# Nanobody variants against a DUF7660 domain-containing protein

Target, a DUF7660 domain-containing protein from Pseudomonadota (possibly a single domain of it): MNLEEKAEAISTREDLASFVDELKNDLIQNPGDWENPDLERFLDAISAWTFSMENLYKNLGRETPVQPSWKAFAEILLAAKVYE

Starting nanobody (VHH): DVQLVESGGGLVQPGGSLRLSCAASGFTSRLGLMGWFRQAPGKEREFIGAIYLIIGETYYAISERGRFTISRDNSKNTLYLQMNSLRPEDTAVYYCAARRASKDFSLDPDSMDYWGQGTLVTVSS

The site is largely helical. The binder's CDR1 meets the target's Gly32 to Glu35 stretch, CDR2 covers a hydrophobic surface that includes target Trp49, Leu56, Leu60 and Ala79, and CDR3 reaches from that surface to the target's C-terminal Val82, Tyr83 and Glu84. All structures and binding outcomes here are computed rather than measured, and they may be in error.

Every swap is in the binder, and each mutant is built on the running best and compared with it. Numbering is sequential along each chain and follows no antibody scheme.

## CDR1 and CDR3 contacts

The first mutant changes Ser29 to Ala in CDR1, where the serine lies against target Asp33 and hydrogen bonds to it. The result is a better predicted binder and becomes the running best. Ala29 still touches Asp33 but cannot form the side-chain hydrogen bond. That bond may be worth little, since water can satisfy both partners when they are apart.

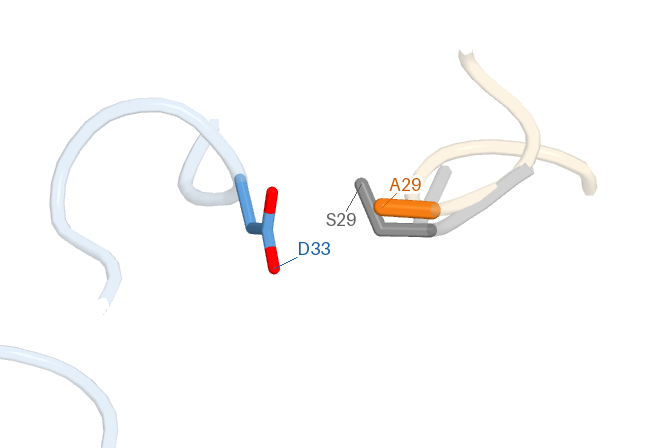
Ser29 to Ala beside target Asp33, with the old side chain in gray, the new one in orange and the target in blue. Each close-up shows one of several predicted models, with close polar atoms joined by dashes; the description keeps to bonds found in a majority of the models.

In CDR3, Phe105 to His replaces a ring that rests on target Trp49, Asn55 and Leu56 while its backbone hydrogen bonds to target Asn59. Predicted binding is essentially unchanged, and the running best keeps Phe. His105 preserves these contacts and adds a hydrogen bond to target Ser52, a gain perhaps offset by the less hydrophobic ring.

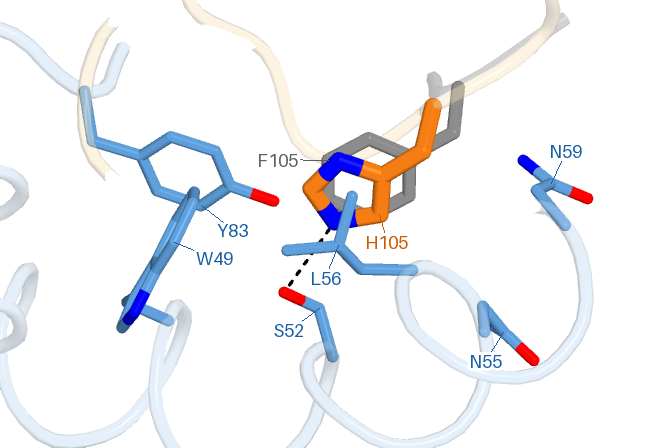
Phe105 to His among target Trp49, Ser52, Asn55, Leu56, Asn59 and Tyr83.

Ala29 to Lys and Ala101 to Lys together replace the methyl groups touching target Asp33 and Val82, respectively. This mutant is a far poorer predicted binder and is set aside. It cannot be placed reliably on the target, so its contacts are unknown. A long, charged side chain may not fit at one or both positions, but the effects cannot be separated.

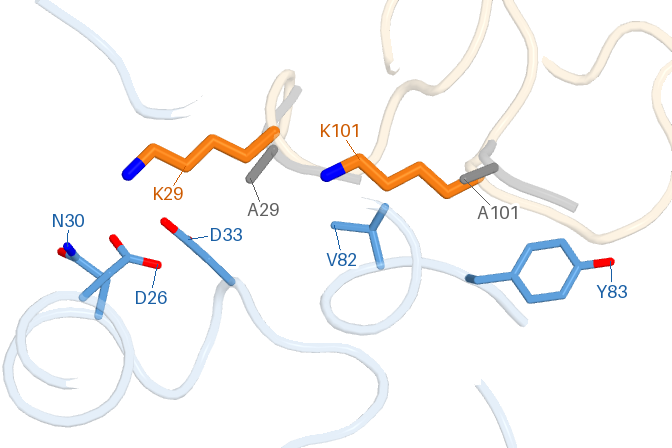
Ala29 to Lys and Ala101 to Lys, laid onto the earlier design's pose, with target Asp26, Asn30, Asp33, Val82 and Tyr83.

Arg30 to Val alters a CDR1 residue that hydrogen bonds to the backbone of target Gly32, Asp33 and Trp34. The arginine also lies against target Glu35 and Val82 and forms a salt bridge with the glutamate. With Val, the nanobody is a much poorer predicted binder, so Arg30 stays. No dependable binding geometry emerges. The likely cause is that a short, nonpolar side chain can neither donate hydrogen bonds to the target backbone nor pair with its acidic residue.

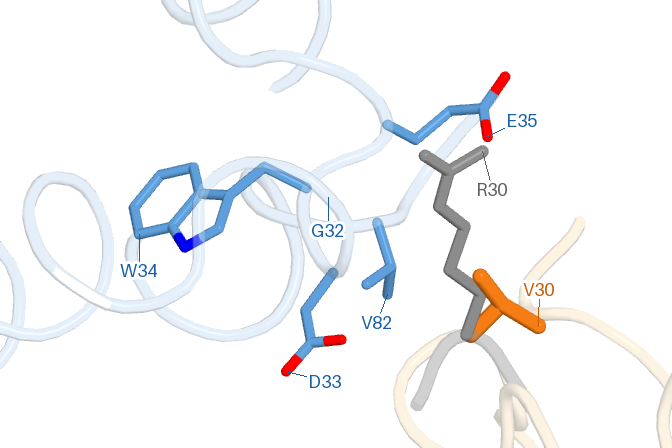
Arg30 to Val with target Gly32, Asp33, Trp34, Glu35 and Val82.

## CDR2 and the neighboring loops

Ile54 to Thr puts a smaller, polar residue where the isoleucine nestles against target Trp49 and Ala79. The mutant is a poorer predicted binder and is dropped. Its position on the target is uncertain, but threonine plausibly covers less of this nonpolar patch and brings a hydroxyl that is costly to bury.

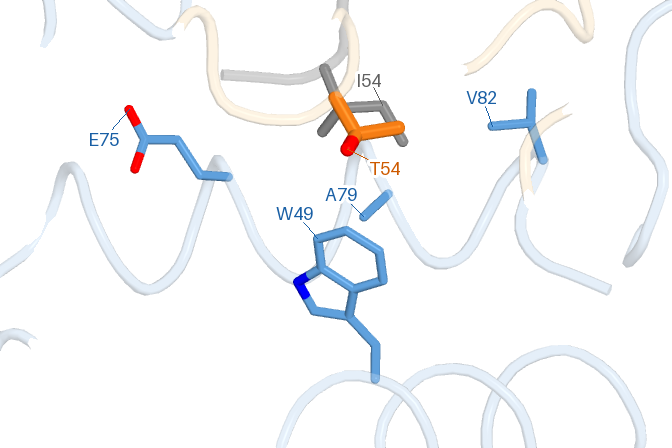
Ile54 to Thr near target Trp49, Glu75, Ala79 and Val82.

Ile54 to Phe places a larger, aromatic residue at the same contact with target Trp49 and Ala79. This too gives a poorer predicted binder, again without a well-defined complex, and Ile54 remains. Taken with the threonine result, it suggests that hydrophobicity alone is insufficient and that the patch also selects for size and shape.

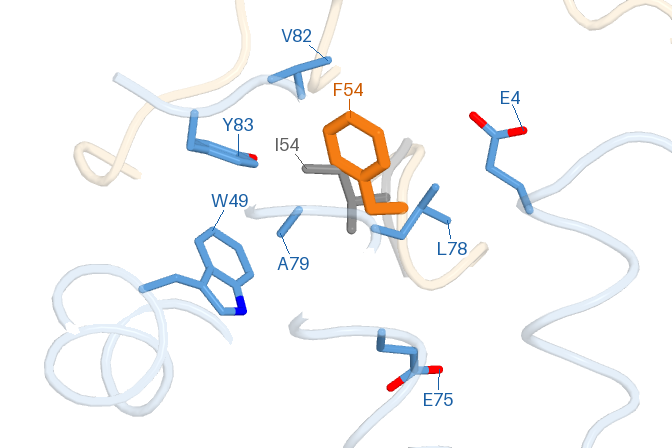
Ile54 to Phe with target Glu4, Trp49, Glu75, Leu78, Ala79, Val82 and Tyr83.

The next mutant combines Tyr52 to Asp in CDR2 with Ser102 to Asn in CDR3. The tyrosine lies across target Leu56 and Leu60, while the serine only grazes target Tyr83. The pair yields a comparable predicted binder, and neither swap is kept. Asp52 retains only the contact with target Leu56, and Asn102 just brushes target Glu84. Elsewhere, binder Phe105 reaches target Ser52 and binder Lys76 leaves target Asn2. The contacts do not explain why losing the ring carries no net cost here.

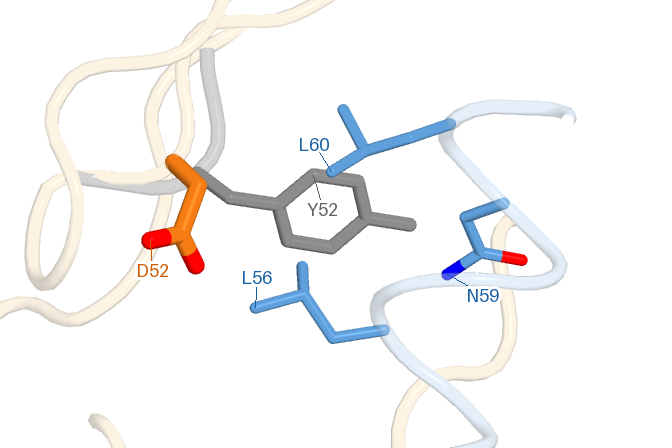
Tyr52 to Asp with target Leu56, Asn59 and Leu60.

Arg30 to Tyr comes together with Ile55 to Leu. The arginine engages the target's Gly32 to Glu35 stretch and Val82, and the isoleucine contacts target Leu56 and Glu75. A far poorer predicted binder results, with no trustworthy placement, and both swaps are discarded. Loss of the arginine's charge and hydrogen bonds would be consistent with the Val30 mutant, although Leu55 may also contribute.

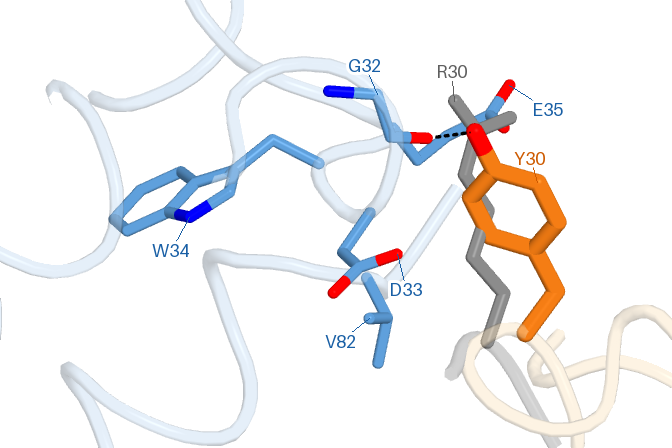
Arg30 to Tyr with target Gly32, Asp33, Trp34, Glu35 and Val82.

Gly56 to Arg adds a side chain at a CDR2 position that has no consistent contact with the target. The mutant is a better predicted binder and takes over as the running best. Arg56 lies against Glu8 in the target's N-terminal helix, where Glu4 and Glu5 add further negative charge, so electrostatic attraction probably helps. The rest of the interface adjusts as well. Binder Arg30 settles against target Asp33, binder Phe105 meets target Ser52, and the backbones of binder Ala101 and target Glu84 form a hydrogen bond, while binder Lys76 loses target Glu5.

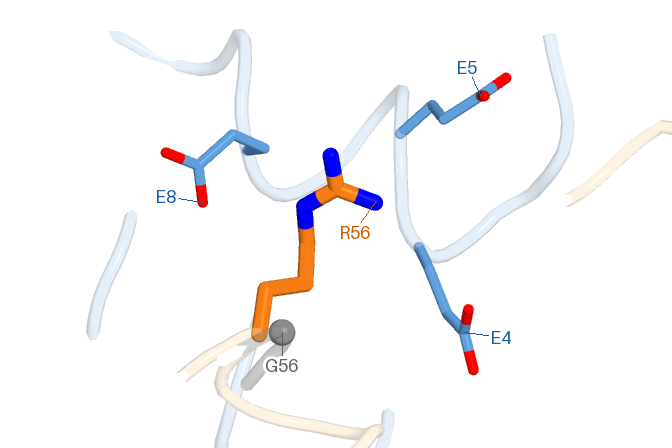
Gly56 to Arg facing target Glu4, Glu5 and Glu8.

Arg30 to Asn is paired with Ala101 to His. The arginine holds its backbone hydrogen bonds and its salt bridge to target Glu35, and the alanine touches target Val82 and bonds to the backbone of target Glu84. This combination is a much poorer predicted binder and is not carried forward. Its bound arrangement is unresolved. Asparagine can donate hydrogen bonds but lacks arginine's reach and charge, and histidine may crowd the alanine's position; either could account for the loss.

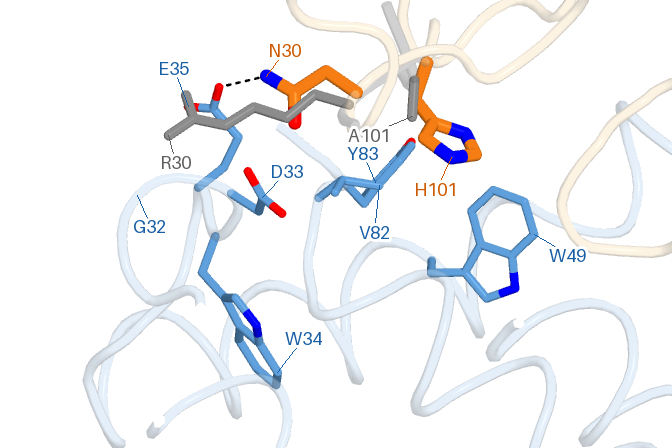
Arg30 to Asn and Ala101 to His with target Gly32, Asp33, Trp34, Glu35, Trp49, Val82 and Tyr83.

## The target's C terminus and the adjoining helix

Ser102 to Lys lengthens a CDR3 residue that makes only glancing contact with target Trp49, Tyr83 and Glu84. The swap produces a better predicted binder, which is the new running best. Lys102 rests against target Glu84. No salt bridge is modelled, but a long, positive side chain likely suits this acidic end of the chain.

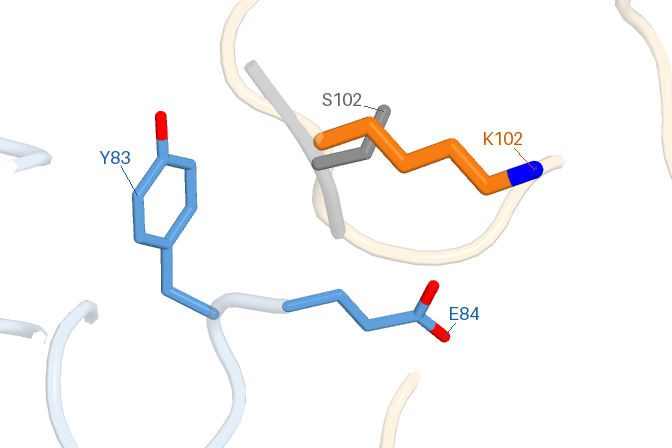
Ser102 to Lys beside target Tyr83 and Glu84.

Lys102 to Thr then exchanges the residue lying on target Glu84 for a short, branched one. The mutant is a poorer predicted binder, and Lys102 is retained. Like serine, Thr102 merely skims target Trp49, Tyr83 and Glu84, which supports a role for length or charge. Binder Arg56 gains target Glu4, but binder Phe27 and Tyr59 lose their packing with target Gly32 and Asn59, respectively. The backbone of binder Lys103 also loses a hydrogen bond to target Tyr83.

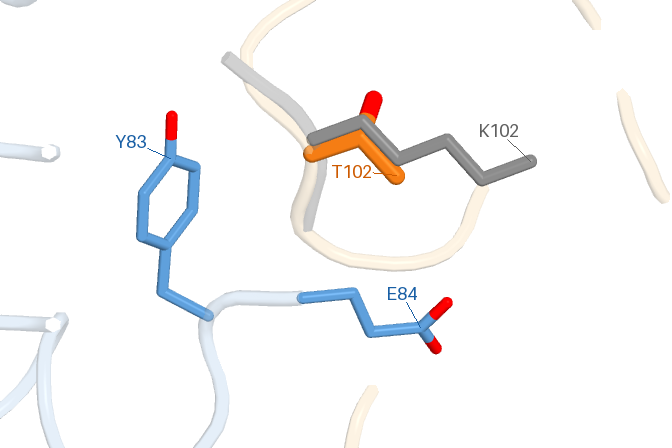
Lys102 to Thr beside target Tyr83 and Glu84.

Tyr52 to Asp now appears alone, in a background where the tyrosine covers target Leu56 and Leu60 and hydrogen bonds to target Asn59. The outcome is a poorer predicted binder, so Tyr52 stays. Asp52 touches only target Leu56, while binder Arg56 gains contact with target Glu4 and a salt bridge to target Glu8. The lost packing and hydrogen bond probably outweigh those gains. The earlier neutral result with Asp52 involved Asn102 and Gly56 in the binder, so the cost may depend on context or may have been masked there.

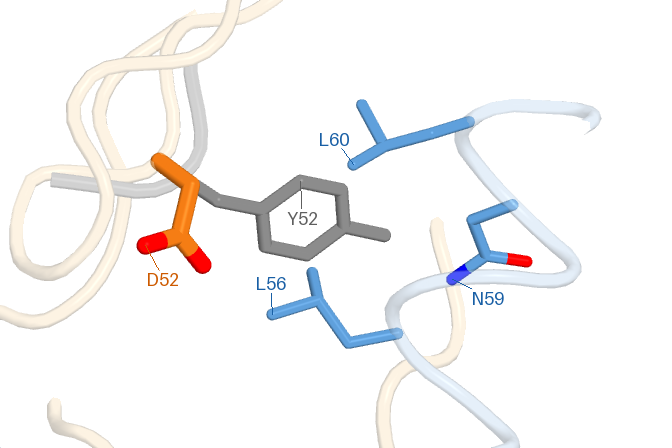
Tyr52 to Asp against target Leu56, Asn59 and Leu60.

Arg100 to Tyr replaces a CDR3 residue that lies along target Glu84 and forms a salt bridge with it. The nanobody becomes a poorer predicted binder, and the running best is unchanged. Tyr100 scarcely reaches the glutamate, though binder Arg56 again picks up target Glu4. The missing charge pair is the simplest explanation.

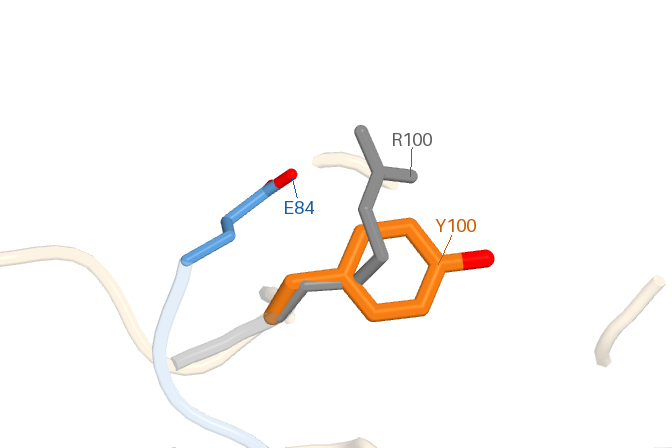
Arg100 to Tyr next to target Glu84.

Lys103 to Gly and Phe105 to His are made together. The lysine leans on target Tyr83 and hydrogen bonds to it through its own backbone. The phenylalanine contacts target Trp49, Ser52, Asn55 and Leu56, with a backbone hydrogen bond to target Asn59. This mutant is a better predicted binder, and both swaps enter the running best.

Gly103 keeps the backbone bond to target Tyr83. His105 trades contact with target Asn55 for Tyr83, keeps the other contacts and hydrogen bonds to target Ser52. Binder Asp104 now touches target Asn55 and bonds through its backbone to target Asn59, which binder Tyr59 no longer contacts, and binder Arg56 reaches target Glu4. Because His105 alone was neutral in an earlier background, glycine may let the loop settle in a way that suits the histidine. Gly103 is not tested alone, however, so neither swap can be given the credit.

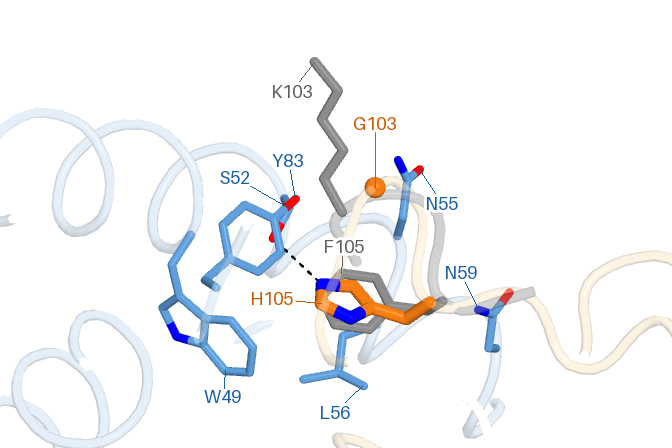
Lys103 to Gly and Phe105 to His with target Trp49, Ser52, Asn55, Leu56, Asn59 and Tyr83.

Lys102 to Ser returns the starting residue to the position where lysine contacts target Glu84. The reversion is a poorer predicted binder and is not adopted. Ser102 once more makes only marginal contact with target Trp49, Tyr83 and Glu84, suggesting that lysine's reach or charge still matters in the altered loop.

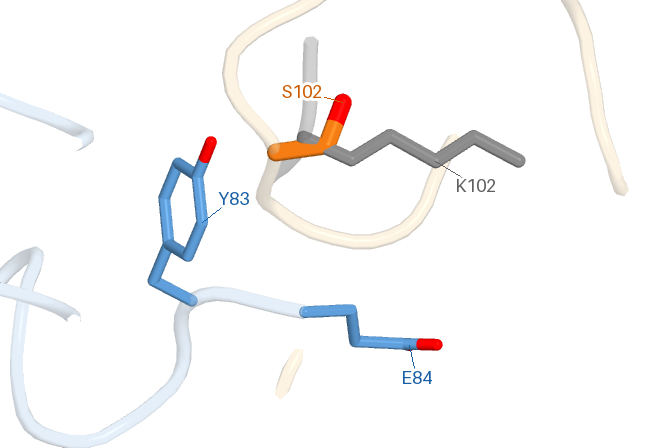
Lys102 to Ser beside target Tyr83 and Glu84.

His105 to Thr replaces the ring that sits among target Trp49, Ser52, Leu56 and Tyr83 and hydrogen bonds to the serine. The mutant is a far poorer predicted binder, so His105 remains. Thr105 keeps the backbone bond to target Asn59 but otherwise touches only target Asn55. Binder Ile54, Ile55 and Ala101 also lose target Trp49, Glu75 and Tyr83, respectively, although binder Arg30 gains packing with target Asp33 and binder Tyr59 with target Asn59. Since Phe and His are both accommodated, a ring probably fills this space and helps seat the surrounding residues.

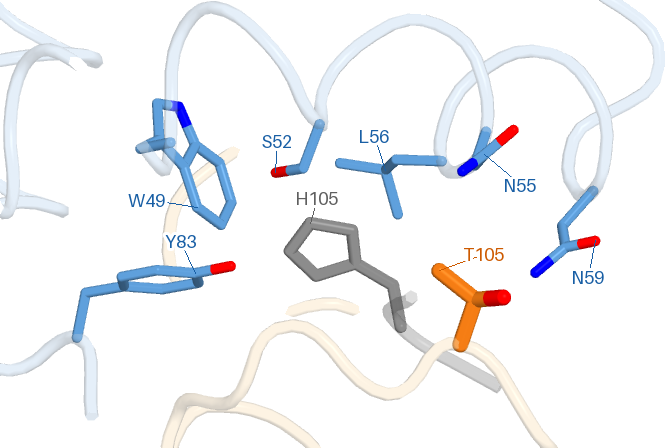
His105 to Thr among target Trp49, Ser52, Asn55, Leu56, Asn59 and Tyr83.

## The whole interface

The best design of the series carries Ser29 to Ala, Gly56 to Arg, Ser102 to Lys, Lys103 to Gly and Phe105 to His. It is a far better predicted binder than the starting nanobody, and its interface is modelled with confidence.

Final sequence: DVQLVESGGGLVQPGGSLRLSCAASGFTARLGLMGWFRQAPGKEREFIGAIYLIIRETYYAISERGRFTISRDNSKNTLYLQMNSLRPEDTAVYYCAARRAKGDHSLDPDSMDYWGQGTLVTVSS

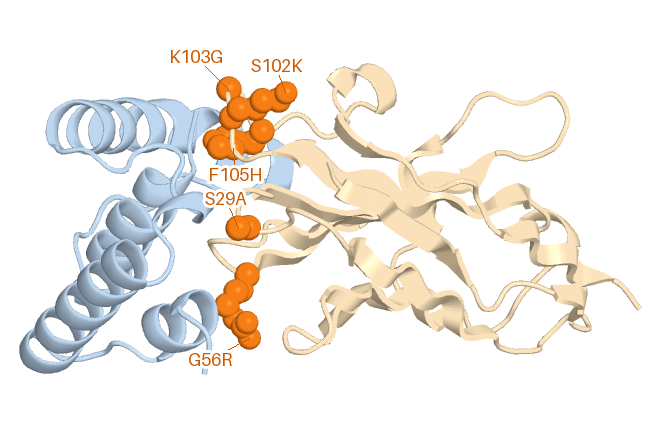
The whole final complex, with the target in pale blue, the binder in pale orange and the side chains that differ from the start as orange spheres.

The predictions favor an interface carried by binder Arg30, which engages the target's Gly32 to Glu35 stretch, and by a ring at binder position 105 against target Trp49 and Leu56. His and Phe perform similarly there in direct comparison, and the best design pairs His with Gly103. On the target's hydrophobic surface, they favor Ile over Thr or Phe at binder position 54 and, less consistently, Tyr over Asp at 52. They also favor long, positive side chains at the acidic margins, with binder Arg56 near target Glu4 and Glu8, and binder Arg100 and Lys102 at target Glu84. Ala is preferred to Ser at binder position 29.

The predictions argue against replacing binder Arg30, removing the ring at 105, losing the charge at 100 or shortening Lys102. Bulky residues at binder positions 29 and 101 also warrant caution, although that evidence comes only from paired swaps.